# Designing a minibinder against a YopX family protein

The target is a YopX family protein from Lactobacillales.

Target sequence: MATMIKFRAWNGYRKIMADYVSAIQNGDTQGTPSSVNVIVDGKNETWDIKNDDVELLKFTGLKDMNGKDIYEGDILENRKYRSTVKFANGKFLADVVGTISRFDLIGETHGSKVIGNVHQNPEISEE

Starting minibinder: GMSEAEQFQRLMESFQRLASRLWESGREELGEMVRSAFFHFLDTKNLEEGRRLYEEMRRMVDA

Here is the predicted structure of the unmutated complex.
């Protein structure tokens, strides 16, 4: 099964999220991004990773209980807890809010829904 | 020794890992049963009962 490669981009300077990233430009041969092309409000823009404080947010390849795509930085909620989606050590993880517990994300796709993300909804991850 | 908080969190992780593995292997019904047991443990917050419940789930999975 092929996993789609797609991103969202958070502009930390302007405090806006781009739900569509059309290009990533590398600033060196190590693959370090320097800028991204996004579509915001139907218009193409280029954001500078450093100057616009941009964070690329990877699509995880997984969907929540309602079929909504799960991205890095998303906040998931089930009947008992909330978690934030992280990428570390080559895999996607769910960090349980208010604890030091870190779960494999794939196990959190049953019964959990995306309720926001840490950039647009920082207050939700503070419980 | 490991604190009660650490033991609690390790048990949480054990439950979740078990359910996740079952789900990934296509054993969805057992995965849902383990997840329900996990949520029950979270409701009670009783470490001794939680460990017993986890071992019961393990036996069901291995049967």

Every structure and binding effect described here is computed, and none has been measured.

## The two contact helices

If E24→F + F39→L is introduced, the predicted verdict for binding is severe impairment. In the starting binder, E24 on helix 1 rests against target I106, while F39 on helix 2 lies across target N78, R79 and K80. The candidate has no reliable bound pose, so its contacts cannot say which swap is responsible. Both are dropped.

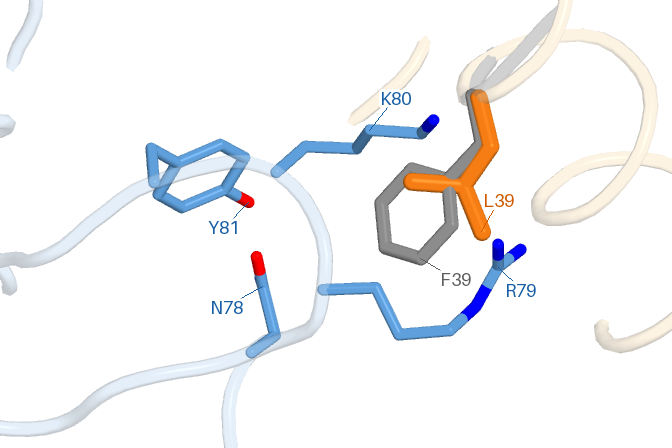
F39→L, overlaid on the earlier design's pose near target N78, R79, K80 and Y81, with the old side chain gray, the new one orange and target residues blue. These views use one predicted model apiece and draw its polar contacts as dashes; only those that persist from model to model count as bonds in the text.

## Helix 1 along target residues 100 to 110

Carrying Q16→H + S20→V, the modelled complex appears more stable than the running best. Binder H16 keeps glutamine's contact with target F103 and its hydrogen bond to E108, loses a bond to the D104 backbone, and reaches G107. Where binder S20 only grazed G107, V20 leans on target I106. A closer fit here may explain the gain, though neither swap can claim it alone. Both carry forward.

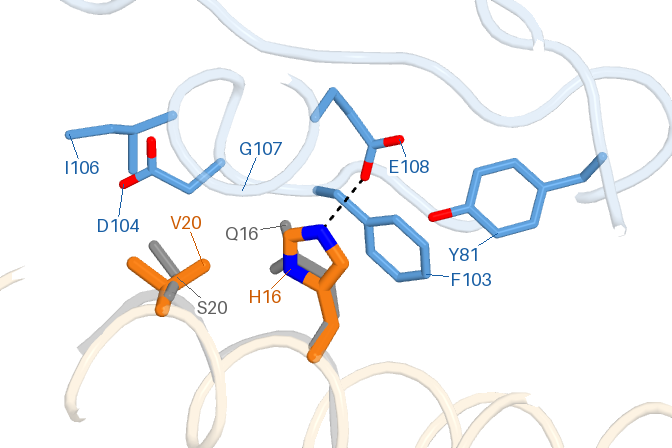
Q16→H + S20→V with target F103, D104, I106, G107 and E108.

Due to Q9→E + E13→Q + W23→Y, the predicted interaction is greatly reinforced. Binder position 9 moves from touching target I100 to hydrogen bonding with S101. Position 13 gives up its own bond to S101 for one to the R102 backbone, staying against F103. Glutamine can donate a hydrogen bond, unlike charged glutamate, which may suit this exposed strand. Binder Y23 meets target G107 and H110 as tryptophan did. All three swaps join the running best.

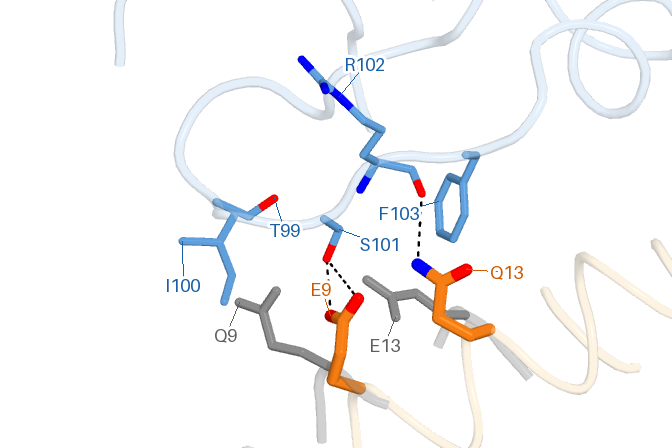
E13→Q + Q9→E beside target I100, S101, R102 and F103.

## The acidic side chains of helices 1 and 2

With E32→S + F39→L + D43→N, binding is expected to suffer badly. The swaps replace binder residues that touch target H110, cover the N78 to K80 loop, and form salt bridges with R79 and K80, respectively. No trustworthy pose emerges to show what takes their place. Leucine at 39 again features in a poor candidate, but never by itself. The running best stands.

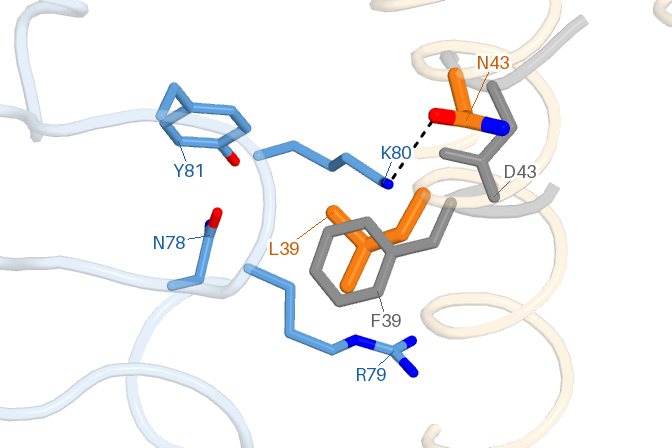
F39→L + D43→N with target N78, R79, K80 and Y81.

Carrying E24→R + E32→D + S36→E, the complex is predicted to be more stable than the running best. Binder E24 sat close to target D104, acid against acid, and R24 turns that repulsion into a salt bridge while still touching I106. Binder S36 had no lasting contact, whereas E36 pairs with target R79, which binder D43 releases. The shorter D32 only brushes target H110. Better charge matching is the likely benefit, and all three swaps are kept.

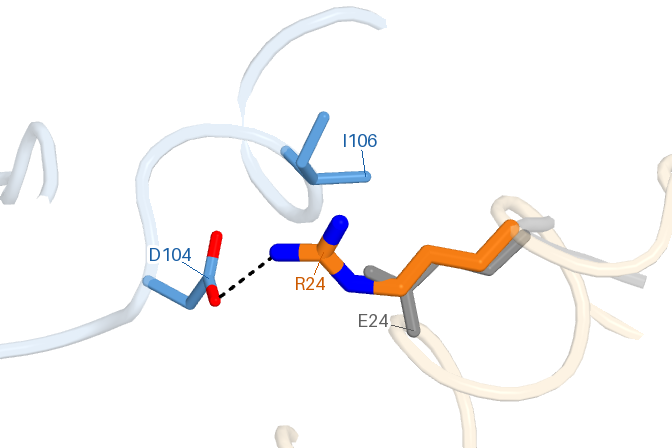
E24→R next to target D104 and I106.

Due to E9→S + D43→N, the modelled interaction is heavily undermined. Binder S9 still hydrogen bonds to target S101, but now rests against I100. Binder N43 holds target K80 by a neutral hydrogen bond where aspartate made a salt bridge. Both polar links survive, so the missing negative charges may be what matters. Neither swap stays.

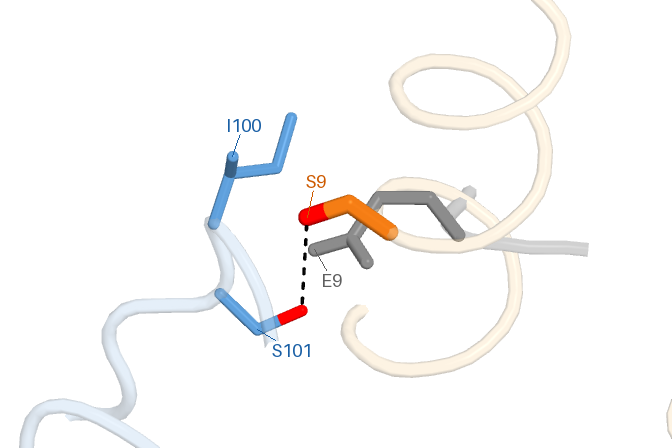
E9→S beside target I100 and S101.

## Around target S101 to H110

If E9→H + V20→K + E28→N goes in, the forecast is much weaker binding. Binder H9 preserves the bond to target S101, but N28 loses glutamate's contact with H110. Binder K20 leaves target I106 and forms a salt bridge with D104, while binder R24 loses its hold on both. The lysine seems to displace an existing partner, so a new salt bridge need not be a net gain. The candidate is set aside.

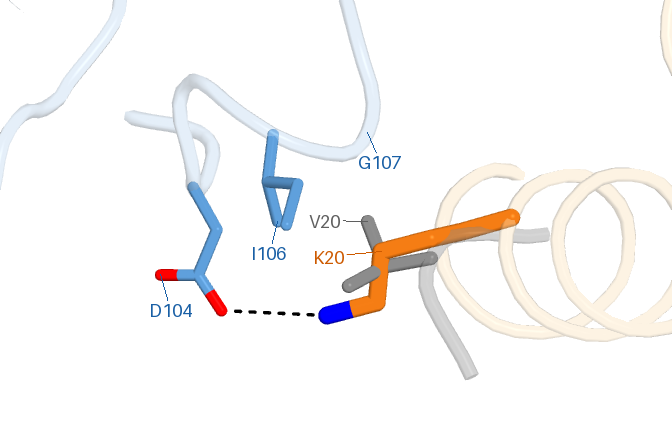
V20→K among target D104, I106 and G107.

With Q13→R + E28→M + L42→M, the predicted complex looks far less stable than the running best. The methionines keep their predecessors' contacts, binder M28 with target H110 and M42 with K80 and Y81. Binder R13, however, loses both the bond to the target's R102 backbone and the contact with F103. That is the most visible suspect, although it is not tested alone. None of the swaps is kept.

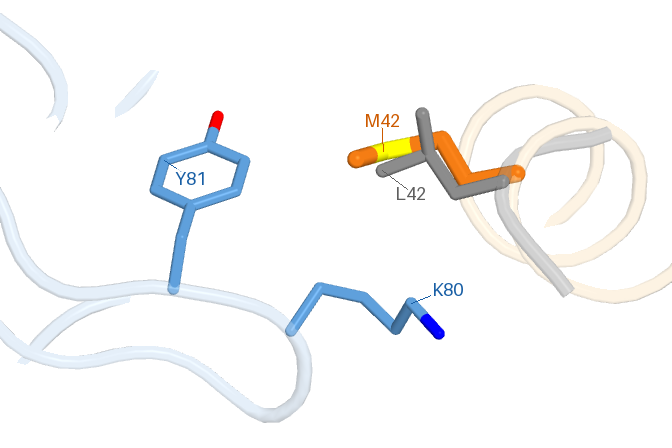
L42→M against target K80 and Y81.

## Helix 2 and the target loop from N78 to Y81

Due to E36→M + F39→L + D43→T, the computed interaction is sharply weakened. Binder M36 only skims target R79, and T43 offers K80 a hydrogen bond, so both salt bridges to this basic loop disappear. Binder L39 reaches only K80, where phenylalanine also covered N78 and R79. Lost charge pairing and lost coverage probably both contribute, and the running best is unchanged.

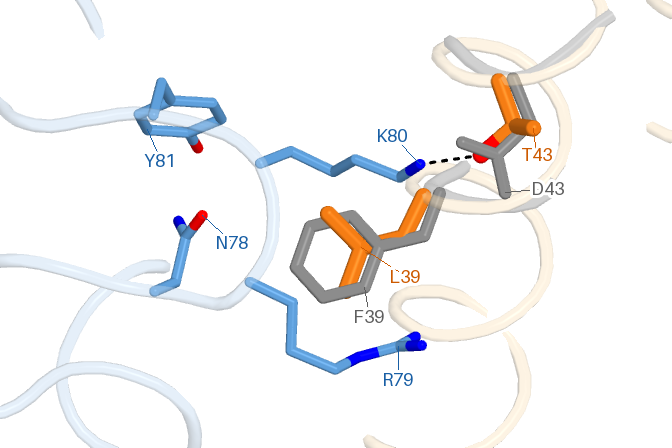
F39→L + D43→T facing target N78, R79, K80 and Y81.

If E28→K + F38→Y + F39→V is introduced, the predicted verdict is a large impairment. Binder K28 still touches target H110, while Y38 keeps Y81 but loses F103. Like leucine, binder V39 contacts only target K80. A flat ring can lie along the long stems of arginine and lysine, and a small branched side chain seems unable to span them. These swaps are discarded.

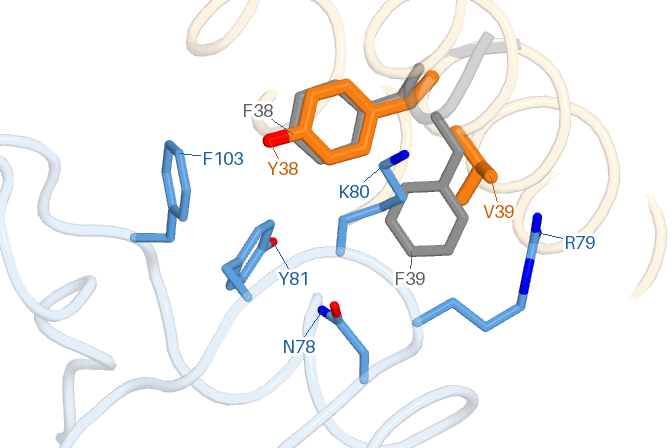
F39→V + F38→Y with target N78, R79, K80, Y81 and F103.

Carrying A19→I + F39→Y, the modelled complex appears more stable than the running best. Binder Y39 retains the ring's coverage of target N78, R79 and K80 and adds a hydrogen bond to N78, as its hydroxyl allows. Binder I19 lightly touches target G107, where alanine had no steady partner. Elsewhere, binder Y23 gains target I106 and F38 loses Y81. The added bond is a plausible, unisolated source of the gain, and both swaps carry forward.

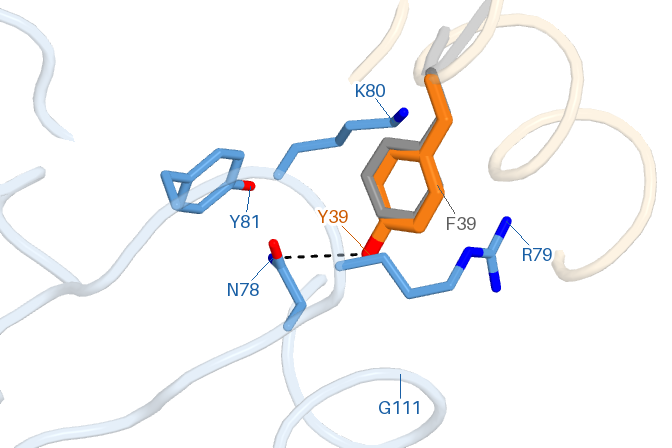
F39→Y beside target N78, R79, K80, Y81 and G111.

With D32→E + E36→D, the predicted interaction is essentially undisturbed. Binder position 32 only brushes target H110 with either acid, and D36 maintains the salt bridge to target R79. Charge seems to count for more than length at 36, perhaps because arginine is flexible enough to adjust. The running best keeps D32 and E36.

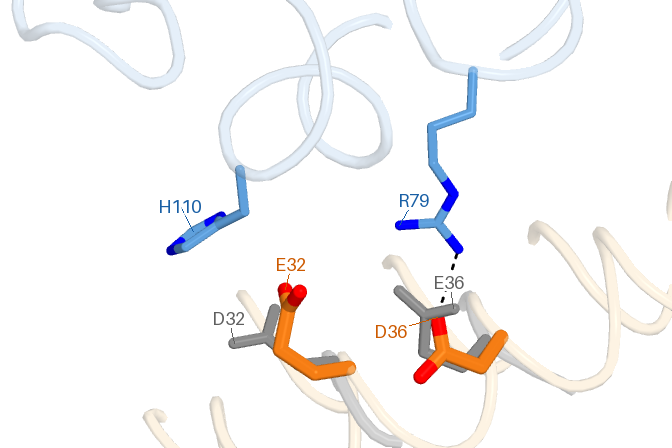
E36→D + D32→E near target R79 and H110.

## Around target F103 to G111

If V20→S + M60→L is introduced, the expected verdict for binding is little or no change. Binder S20 stays against target D104 and trades valine's contact with I106 for a hydrogen bond to the G107 backbone. Position 60, on helix 3, has no steady target contact either way. Valine therefore looks dispensable here, with a small polar residue serving about as well. Neither swap is adopted.

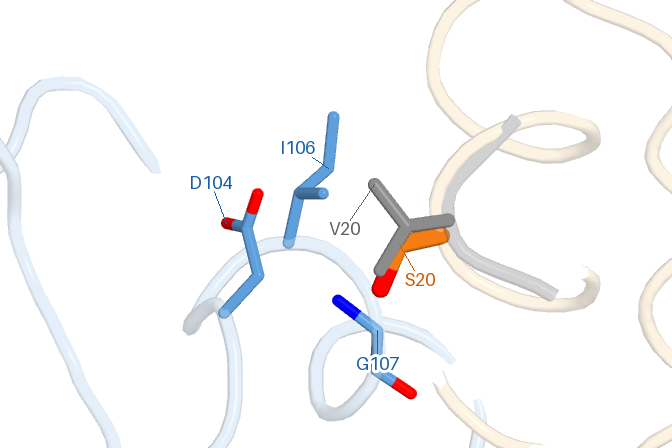
V20→S with target D104, I106 and G107.

Carrying H16→M + V20→H + F38→L, the complex is predicted to be much less stable than the running best. Binder M16 still touches target F103 and G107 but cannot make histidine's hydrogen bond to E108. Binder H20 keeps valine's neighbors, target D104 and I106, while L38 falls out of contact with F103. The lost bond and the lost aromatic contact are both reasonable explanations. The candidate is dropped.

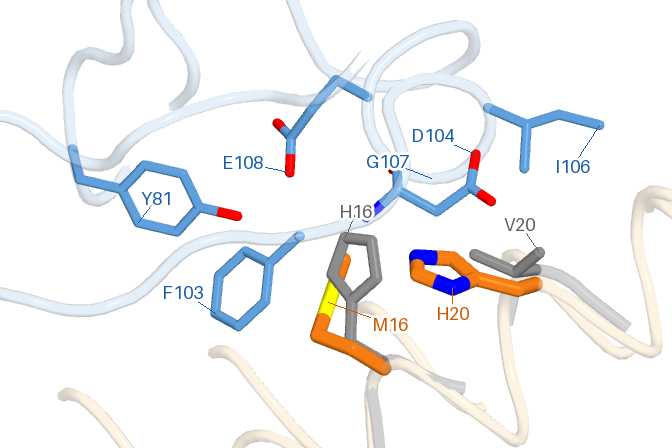
H16→M + V20→H near target F103, D104, I106, G107 and E108.

Due to H16→N + R35→H + D43→W, the modelled interaction is strongly undermined. Binder N16 keeps target F103 but loses G107 and the E108 bond, perhaps for lack of reach. Binder H35 removes arginine's like-charge approach to target R79, yet only grazes G107 and G111. Binder W43 gives up the salt bridge and scarcely meets target K80. Any relief from repulsion appears outweighed, and the running best remains.

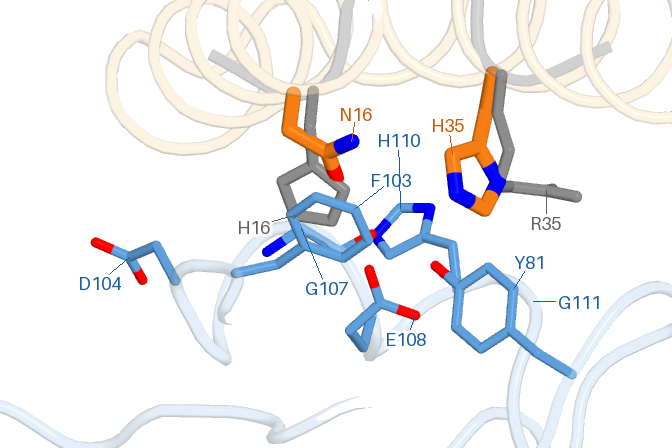
H16→N + R35→H with target F103, G107, E108, H110 and G111.

## The contacts at target S101 and K80

With E9→R + Y39→S, the prediction is far weaker binding. Binder R9 touches target I100 and loses glutamate's hydrogen bond to S101. Binder S39 meets only target K80, surrendering R79 and the bond to N78. A hydroxyl apparently does little here without a ring to carry it across the loop, though the swap at 9 may share the cost. Both are left behind.

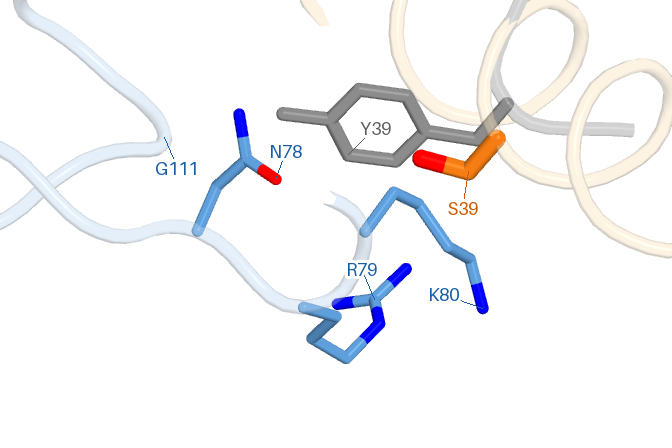
Y39→S beside target N78, R79, K80 and G111.

Carrying L42→I + A63→Q, the modelled complex appears about as stable as the running best. Binder I42 sits against target K80 and Y81 just as leucine does, and binder F38 regains Y81. Position 63, at the binder's tail, has no lasting target contact before or after. Either branched hydrophobic residue seems to suit 42, and the swaps are not taken up.

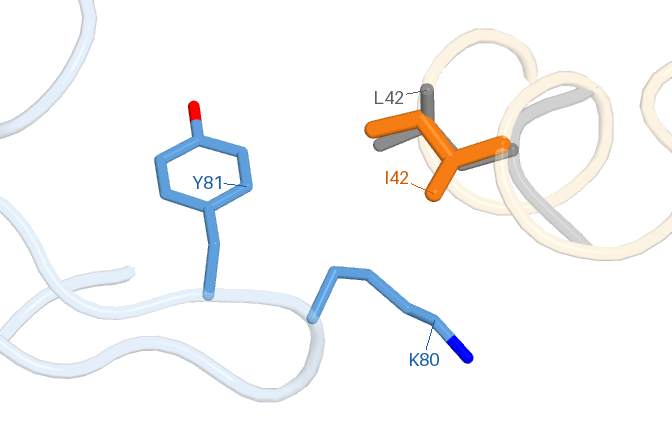
L42→I against target K80 and Y81.

## The whole interface

The best design overall is the one produced by A19→I + F39→Y. It has a confidently modelled interface and is predicted to bind far better than the start. Altogether it carries Q9→E + E13→Q + Q16→H + A19→I + S20→V + W23→Y + E24→R + E32→D + S36→E + F39→Y.

Final minibinder: GMSEAEQFERLMQSFHRLIVRLYRSGREELGDMVREAFYHFLDTKNLEEGRRLYEEMRRMVDA

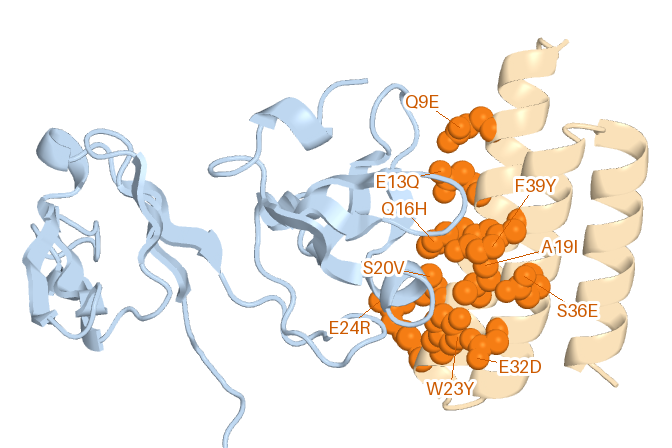
The final complex, with the target pale blue, the binder pale orange and side chains that differ from the start as orange spheres.

## What this target wants

On binder helix 1, the predictions favor well-placed hydrogen bonding groups: E9 for target S101, Q13 for the R102 backbone and H16 for E108, with the last two also resting on F103. They favor a small residue at 20, Y23 against target I106, G107 and H110, and a positive R24 opposite target D104.

On binder helix 2, they favor an aromatic ring at 39, preferably tyrosine, flanked by an acid at 36 for target R79 and aspartate at 43 for K80. Binder F38 against target F103, and leucine or isoleucine at 42 against K80 and Y81, supply the nonpolar support.

Because the swaps come in groups, the warnings are inferences. The predictions argue against a smaller, nonaromatic residue at binder position 39, losing the acid at 9 or 43, arginine at 13, giving up the bond from 16 to target E108, and a lysine at 20 that competes with binder R24.